A lone phenylalanine, flanked by aspartates in a short loop between helices, marks an acidic patch on the B12-binding N-terminal domain of the trimethylamine corrinoid protein from Methanosarcina barkeri. This domain is the target, and the binder is an antibody Fv.

Target sequence: MANKEEIIAKAKEAITDFDDELAEEVANEALAAGIDPVELIEKGFTAGMEEVGEKFGQGELFLPHVLAAAEAMNSGIKVITPEMEKRKSQTK

Starting design: VH: QVQLVQSGAEVKKPGASVKVSCKASGYSFLDSSINWVRQAPGQGLEWMGEIRARKGTTYYDEKFQGRVTMTRDTSISTAYMELSRLRSDDTAVYYCARRILLPGYREFYWGQGTTVTVSS VL: DIQMTQSPSFLSASVGDRVTITCRASQSISGDLAWYQQKPEKAPKRLIYKASNLDSGVPSRFSGSGSGTEFTLTISSLQPEDFATYYCQQRFRYPHTFGQGTKLEIK

Backbone model:
Amino acid sequence: MANKEEIIAKAKEAITDFDDELAEEVANEALAAGIDPVELIEKGFTAGMEEVGEKFGQGELFLPHVLAAAEAMNSGIKVITPEMEKRKSQTK
Amino acid sequence: QVQLVQSGAEVKKPGASVKVSCKASGYSFLDSSINWVRQAPGQGLEWMGEIRARKGTTYYDEKFQGRVTMTRDTSISTAYMELSRLRSDDTAVYYCARRILLPGYREFYWGQGTTVTVSS
Amino acid sequence: DIQMTQSPSFLSASVGDRVTITCRASQSISGDLAWYQQKPEKAPKRLIYKASNLDSGVPSRFSGSGSGTEFTLTISSLQPEDFATYYCQQRFRYPHTFGQGTKLEIK
């Protein structure tokens, strides 16, 4: 519980820093801490993409930055997806 | 040209503090993760922590938590590492290492090192 | 913390030899491993990132492989400038720990 806000903030920072390594690292950390993958995606990664999108619309960032942020998000989701699929099959 | 230039050697007494600077050139400083790594004489590399230049977020090895503070000044492209309550076993060469976060780049550069000697 | 153990700690070899250095992680680190070369009284230099990707300007005689817990750095034909200490580092989880090093010396 005490580390959840820090992990989610780190996930957002991985996106706004275009950092695929941190995105994978924080995704693994979140799974180990039992954080809901959906919450990590929405409050962490997606929140980061929203900030990147806002800066792109303001002309502070350009298309290569948006693509790099998307790649970072994909790297984090790649870590999470097997766990999400496992949870879905276990509730069947 | 990417360079990391660190401040000069320091001699300190136990109980004092030391603050090492690391000035970066090349690319935008905001596109940096600055790592701090130390090496005691004849020993291996020891990761101390990291600061992200854009927002100033820090990550420390727990063994230094409470004694280490990493900061940066974006206006002069400089990162700092301060270690307090020095002990003789803090004698080491302290390196900054910069990971470039610019999209498409996978570059990693080291400063020249700063020797810190802690002696009674 | 994830402990990184290198083997051997010390290696003596001749120019032209094929050299292999092993790094073992205390738990899976996927492929998030870097290799560094350090010559006496010099800063380290990264050779390989994410287990197998060669940094720009690093000679092709260097290669890395492995995933999970076992990783290797291979020098296919040792050159005089390759005598150094080599370190692995995991970057899978903070703190980003180093191995203890492997000193490669001329026979």
């Amino acid at each position: 519980m005490a580390n959840k806000e820090e992990i989610i903030a780190k996930a957002k920072e991985a996106i706004t820093d275009f950092d695929d390594e941190l995105a994978e690292e924080v995704a693994n950390e979140a799974l180990a801490a039992g954080i809901d993958p959906v919450e990590l995606i929405e409050k962490g990664f997606t929140a980061g993409m929203e900030e990147v999108g806002e800066k792109f619309g303001q002309g502070e960032l350009f298309l290569p930055h948006v693509l790099a942020a998307a790649e970072a998000m994909n790297s984090g989701i790649k870590v999470i997806t097997p766990e999400m699929e496992k949870r879905k099959s276990q509730t069947k | 040209q990417v360079q990391l230039v660190q401040s000069g050697a320091e001699v300190k007494k136990p109980g004092a503090s030391v603050k090492v600077s690391c000035k970066a050139s090349g690319y935008s400083f905001l596109d940096s993760s600055i790592n701090w790594v130390r090496q005691a004489p004849g020993q291996g590399l020891e990761w101390m922590g990291e600061i992200r230049a854009r927002k100033g977020t820090t990550y420390y090895d727990e063994k230094f938590q409470g004694r280490v503070t990493m900061t940066r000044d974006t206006s002069i492209s400089t990162a700092y590492m301060e270690l307090s309550r020095l002990r003789s076993d803090d004698t080491a060469v302290y390196y900054c290492a910069r990971r470039i976060l610019l999209p498409g780049y996978r570059e990693f550069y080291w400063g020249q090192g700063t020797t810190v000697t802690v002696s009674s | 913390d994830i402990q990184m153990t290198q083997s051997p700690s010390f290696l003596s070899a001749s120019v032209g030899d094929r050299v292999t250095i092993t790094c073992r992680a205390s738990q899976s680190i996927s492929g998030d491993l870097a290799w560094y070369q350090q010559k006496p009284e010099k800063a380290p230099k990264r050779l390989i990132y994410k287990a197998s990707n060669l940094d720009s300007g690093v000679p092709s005689r260097f290669s890395g492989s492995g995933s999970g817990t076992e990783f290797t750095l291979t020098i296919s034909s040792l050159q005089p400038e390759d005598f150094a200490t080599y370190y692995c580092q995991q970057r899978f989880r903070y703190p980003h720990t180093f191995g203890q090093g492997t000193k490669l010396e001329i026979k």

All structures here are computed rather than measured, as is each verdict on whether a mutation strengthens, weakens or maintains binding. Residues are numbered sequentially along each chain, not by an antibody scheme. Each mutant is compared with the parent sequence, meaning the best design so far.

## Mutant 1: heavy-chain Y59A

What happens when heavy-chain Y59A removes an aromatic ring from CDR-H2?

Result: Predicted affinity decreases, and the parent sequence stays. The tyrosine rests against target K10 and hydrogen-bonds to target E13, whereas alanine makes no lasting contact. A methyl group is probably too short to reach this helix, and it has no hydroxyl to offer.

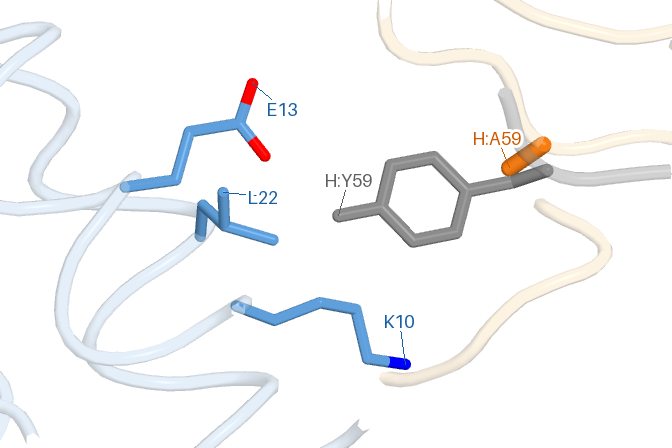
Heavy-chain Y59A, with the old side chain in gray, the new one in orange and target K10, E13 and L22 in blue. Dashes in these pictures mark polar contacts in a single prediction; the description keeps to bonds found in a majority of the models.

## Mutant 2: heavy-chain T57N

How does heavy-chain T57N, an amide in place of a hydroxyl in CDR-H2, fare?

Result: By the model, this mutant is less likely to bind, so it is dropped. Like threonine, asparagine touches and hydrogen-bonds to target E13, and it adds a hydrogen bond to target D17. However, heavy-chain R54 and K55 lose their salt bridges to target D17 and E51, respectively, which may outweigh the gain.

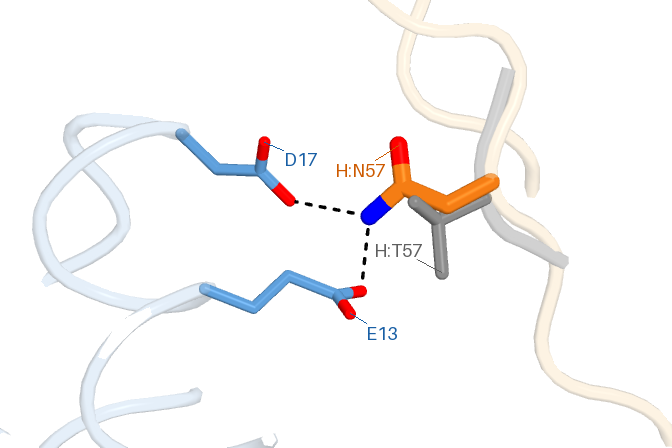
Heavy-chain T57N with target E13 and D17, the old binder laid onto the new pose.

## Mutant 3: heavy-chain T57K

What does a positive charge at the same position, heavy-chain T57K, do?

Result: It lowers predicted affinity, and threonine stays. Despite its complementary charge, lysine only grazes target E13, giving up threonine's hydrogen bond and close fit. Heavy-chain R52 and R54 also lose their salt bridges to target D17. An opposite charge nearby seems insufficient without suitable geometry.

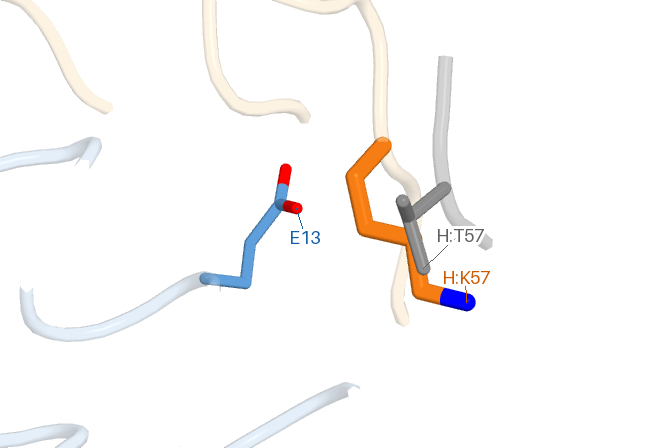
Heavy-chain T57K with target E13.

## Mutant 4: light-chain H96N

In CDR-L3, what follows when light-chain H96N exchanges an imidazole for an amide?

Result: Predicted affinity is about the same, and the parent sequence is kept. Asparagine preserves histidine's hydrogen bond to target E25, suggesting that either polar group can serve this carboxylate.

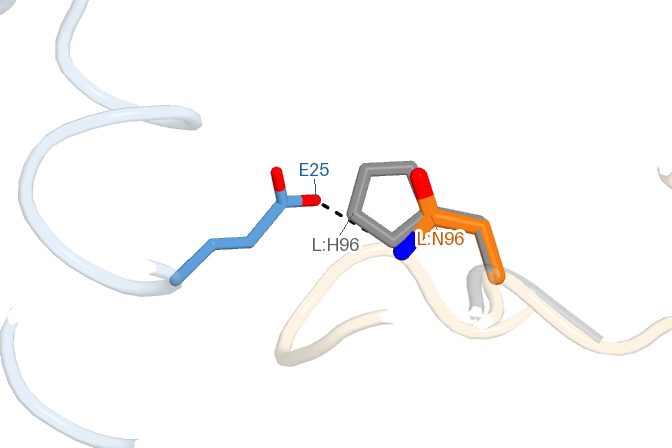
Light-chain H96N with target E25, the old binder laid onto the new pose.

## Mutant 5: heavy-chain R99K

How does heavy-chain R99K, swapping one basic residue for another in CDR-H3, compare?

Result: The model finds it about as likely to bind, and it is not adopted. Lysine keeps arginine's salt bridges to target D19 and E21 and also lies against E21, although light-chain R91 loses its own bridge to that glutamate. The retained positive charge probably matters more than the shape of the group carrying it.

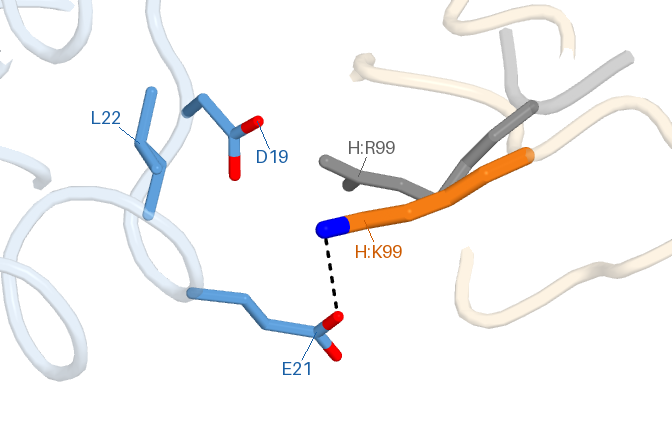
Heavy-chain R99K with target D19, E21 and L22.

## Mutant 6: heavy-chain R99D

What if heavy-chain R99D makes this position acidic?

Result: Predicted affinity decreases sharply, and the mutation is discarded. Arginine pairs with target D19 and E21, but the mutant cannot be placed reliably on the target, so its contacts are unknown. A carboxylate facing those acids would plausibly turn attraction into repulsion.

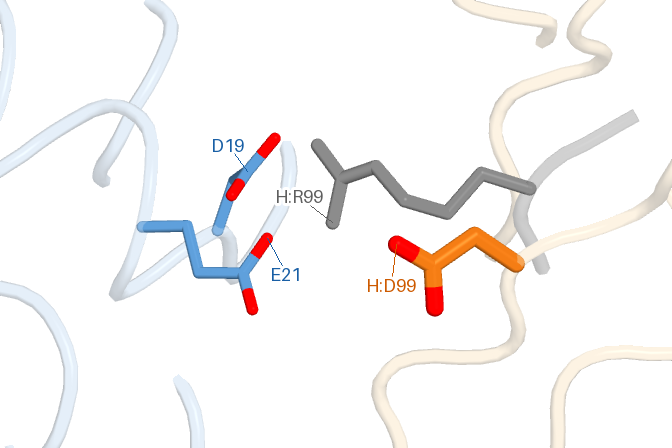
Heavy-chain R99D with target D19 and E21.

## Mutant 7: heavy-chain R52H

What is the effect of heavy-chain R52H, which puts a shorter, mostly neutral side chain in CDR-H2?

Result: Modelled affinity holds roughly steady, and arginine is retained. Arginine forms salt bridges with target D17 and D19 and leans on target E13 and L22. Histidine instead hydrogen-bonds to the same aspartates and nestles against them, which may compensate for the lost charge.

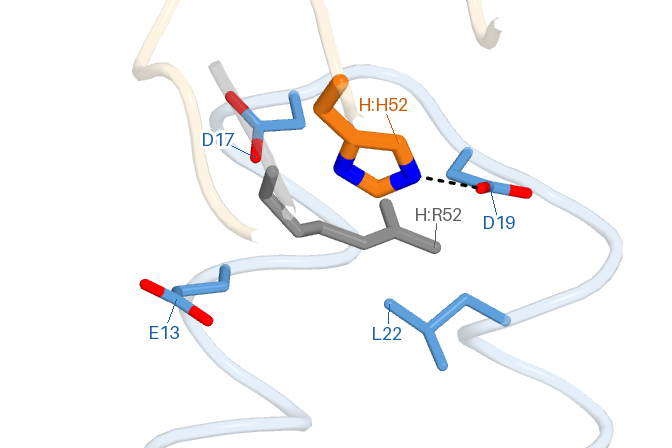
Heavy-chain R52H with target E13, D17, D19 and L22.

## Mutant 8: light-chain R91E

How does the design respond to light-chain R91E, a charge reversal in CDR-L3?

Result: It is far less likely to bind, by the model, and the parent sequence stands. Arginine forms a salt bridge with target E21, while the mutant yields no trustworthy bound structure. Repulsion between the new glutamate and the acidic patch is a reasonable inference.

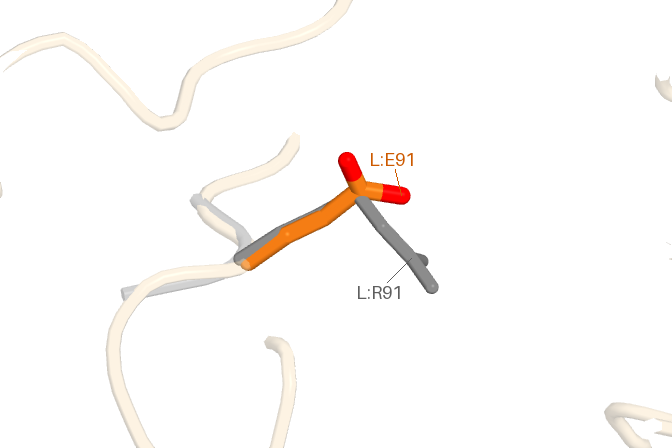
Light-chain R91E, the old binder laid onto the new pose, with no target residue near enough to be drawn.

## Mutant 9: heavy-chain K55R

What comes of heavy-chain K55R, which enlarges a basic side chain in CDR-H2?

Result: There is little change in predicted affinity, so lysine stays. Arginine maintains the salt bridge to target E51 but also approaches the positively charged target K12. It appears to do the same job, with no net advantage.

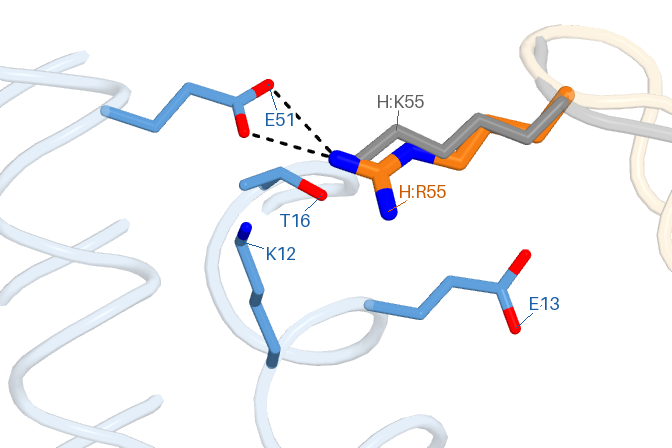
Heavy-chain K55R with target K12, E13, T16 and E51.

## Mutant 10: heavy-chain F108Y

What happens when heavy-chain F108Y adds a hydroxyl to a ring in CDR-H3?

Result: Predicted affinity decreases, and the mutation is left behind. Neither ring makes a stable contact with the target, so direct contacts do not explain this. Heavy-chain R52 and R54 lose their salt bridges to target D17, which may indicate an indirect effect on how the binder sits.

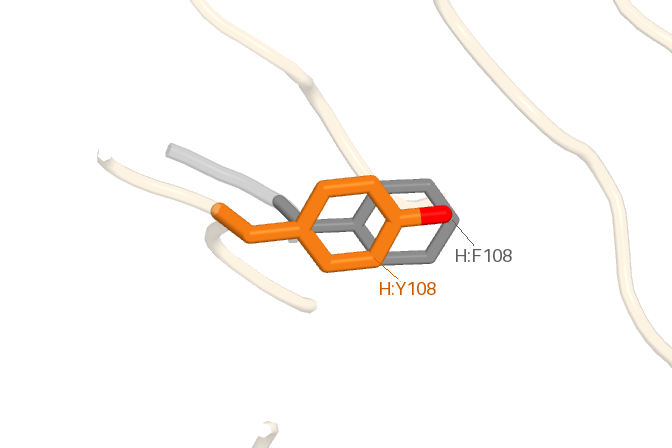
Heavy-chain F108Y, with no target residue near enough to be drawn.

## Mutant 11: heavy-chain R99S

How does a small, neutral side chain perform in heavy-chain R99S?

Result: Computed affinity drops steeply, and arginine remains. No dependable pose emerges, and serine cannot reproduce arginine's salt bridges to target D19 and E21. Since lysine is tolerated here while aspartate and serine are not, the position seems to need a long, positive side chain. Merely avoiding repulsion appears insufficient.

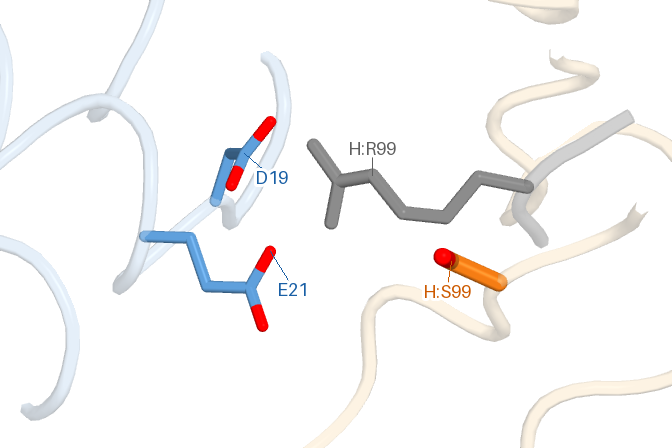
Heavy-chain R99S with target D19 and E21.

## Mutant 12: light-chain D32L

What does light-chain D32L, trading an acid for a hydrophobic residue in CDR-L1, do?

Result: Predicted affinity increases, and this mutant becomes the parent sequence. Aspartate holds a negative charge close to target E24, whereas leucine settles against that residue. Relief of repulsion probably helps, and glutamate's methylene groups offer a surface that suits leucine. The gain comes even though light-chain K50 loses its salt bridge to target E24.

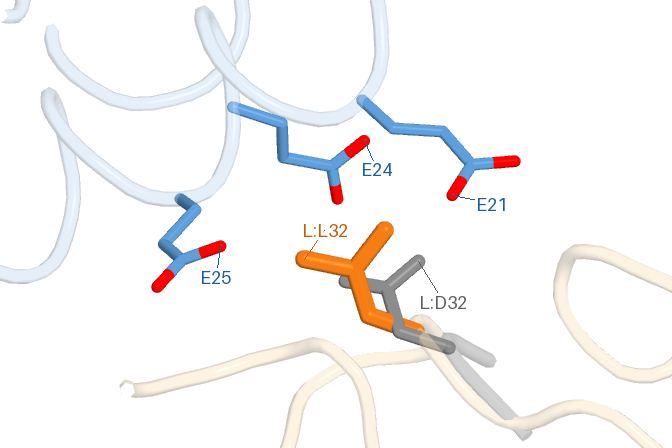
Light-chain D32L with target E21, E24 and E25.

## Mutant 13: heavy-chain K55H

With light-chain D32L in place, how does heavy-chain K55H fare?

Result: The model rates it less likely to bind, and lysine is kept. In this parent sequence, lysine only brushes target E13, T16 and E51, and histidine brushes just E13 and T16. Given arginine's earlier tolerance, length or positive charge may matter, but such faint contacts explain little.

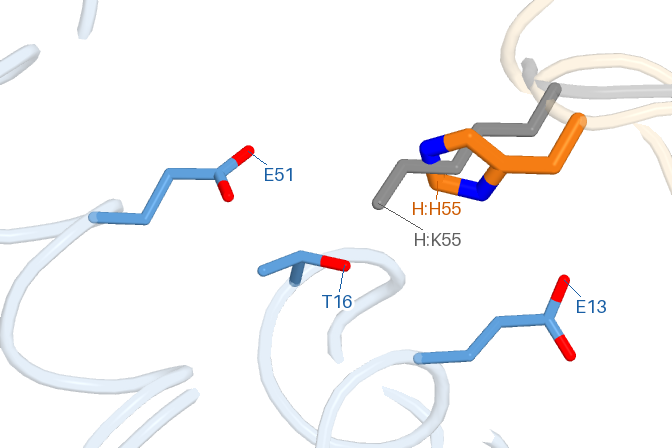
Heavy-chain K55H with target E13, T16 and E51.

## Mutant 14: heavy-chain T57H

What follows when heavy-chain T57H introduces a polar ring into CDR-H2?

Result: Predicted affinity is essentially unchanged, as is the parent sequence. Histidine reproduces threonine's hydrogen bond and close contact with target E13. Unlike asparagine and lysine at this position, it costs no neighbouring salt bridge to target D17, which may be why it is tolerated.

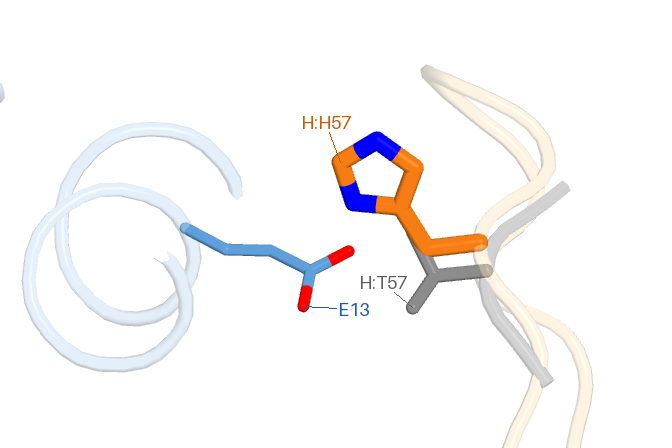
Heavy-chain T57H with target E13.

## Mutant 15: light-chain F92N

How does light-chain F92N, replacing an aromatic ring with an amide in CDR-L3, compare?

Result: A slight increase in predicted affinity carries it into the parent sequence, alongside light-chain D32L. Phenylalanine simply lies against target N28, while asparagine hydrogen-bonds to it, plausibly a better match for a polar partner. Light-chain S30 also gains a hydrogen bond to target N28 and contact with target E24, and may contribute.

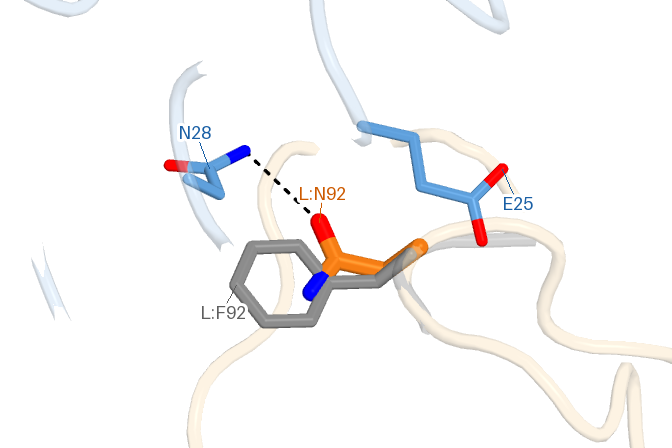
Light-chain F92N with target E25 and N28.

## Mutant 16: light-chain S30R

What happens when light-chain S30R adds a long, basic side chain to CDR-L1?

Result: By the model, binding is about as likely as before, so serine stays. Serine hydrogen-bonds to target E24 and N28. Arginine gives up those bonds and rests on target V79 without forming a salt bridge, so the new contact may simply offset what is lost.

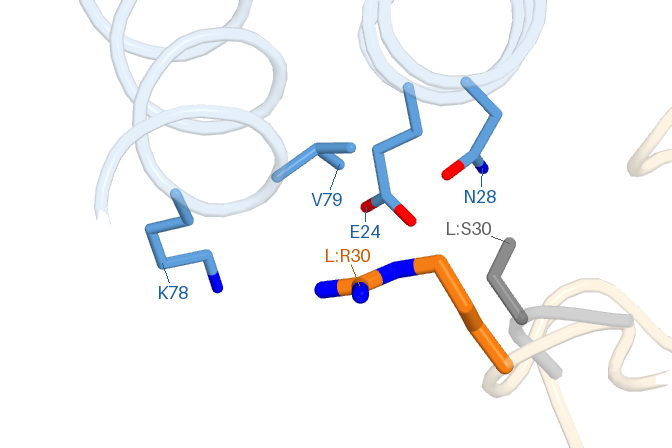
Light-chain S30R with target E24, N28, K78 and V79.

## Mutant 17: heavy-chain L102G

What is the effect of heavy-chain L102G, which removes a side chain from CDR-H3?

Result: The mutant is more likely to bind, by the model, and becomes the parent sequence. Leucine has no persistent target contact, and glycine only skims target D17, F18 and A68. These light touches hardly explain the gain. Glycine's small size and backbone freedom may let the loop settle more comfortably.

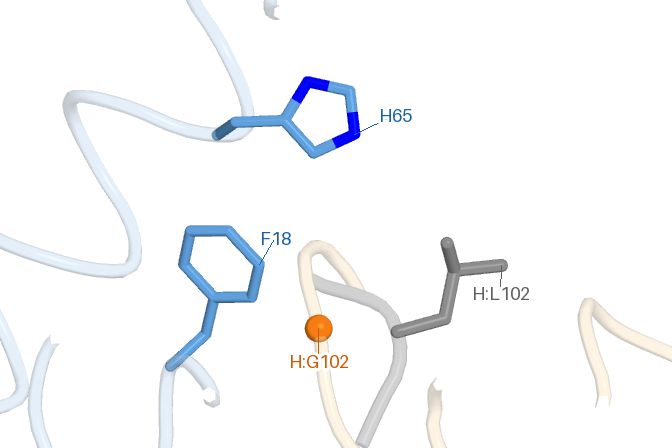
Heavy-chain L102G with target F18 and H65.

## The resulting design

The best design combines light-chain D32L, light-chain F92N and heavy-chain L102G. Its predicted affinity is far higher than that of the starting design, and its interface is modelled with confidence.

Final design: VH: QVQLVQSGAEVKKPGASVKVSCKASGYSFLDSSINWVRQAPGQGLEWMGEIRARKGTTYYDEKFQGRVTMTRDTSISTAYMELSRLRSDDTAVYYCARRILGPGYREFYWGQGTTVTVSS VL: DIQMTQSPSFLSASVGDRVTITCRASQSISGLLAWYQQKPEKAPKRLIYKASNLDSGVPSRFSGSGSGTEFTLTISSLQPEDFATYYCQQRNRYPHTFGQGTKLEIK

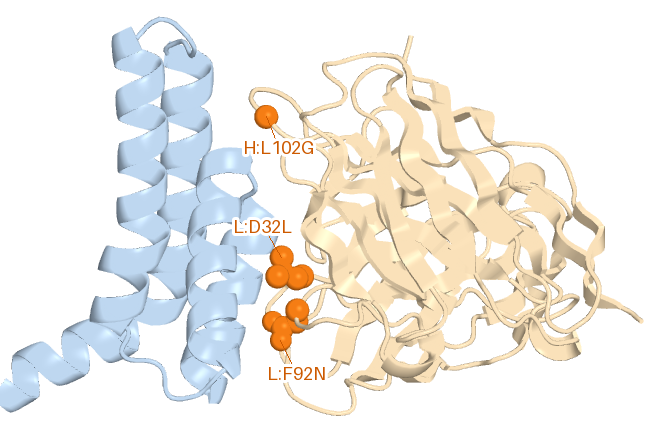
The whole final complex, with the target in pale blue, the binder in pale orange and the side chains that differ from the start as orange spheres.

## What this target wants

The predictions favor positive side chains aimed at the target's acidic core. In the final model, heavy-chain R99 pairs with target D19 and light-chain R91 with target E21, and lysine is an acceptable substitute at heavy-chain 99. Heavy-chain R52 engages target D17 and D19, a role that hydrogen-bonding histidine can also fill. Heavy-chain R54 bridges to target D17, and heavy-chain R106 and light-chain K50 to target D20, though these positions are untested.

Around this core, the predictions favor a close fit: tyrosine at heavy-chain 59 against target K10, threonine or histidine at heavy-chain 57 bonding to target E13, and leucine at light-chain 32 against target E24. They also prefer glycine at heavy-chain 102 and, slightly, asparagine at light-chain 92 facing target N28.

By the model, the main things to avoid are acids facing target D19, E21 or E24, and loss of the positive charge at heavy-chain 99. Histidine at heavy-chain 55, asparagine at heavy-chain 57 and tyrosine at heavy-chain 108 are also disfavored. Extra positive charge that finds no salt bridge, as at heavy-chain 57 or light-chain 30, brings no predicted benefit.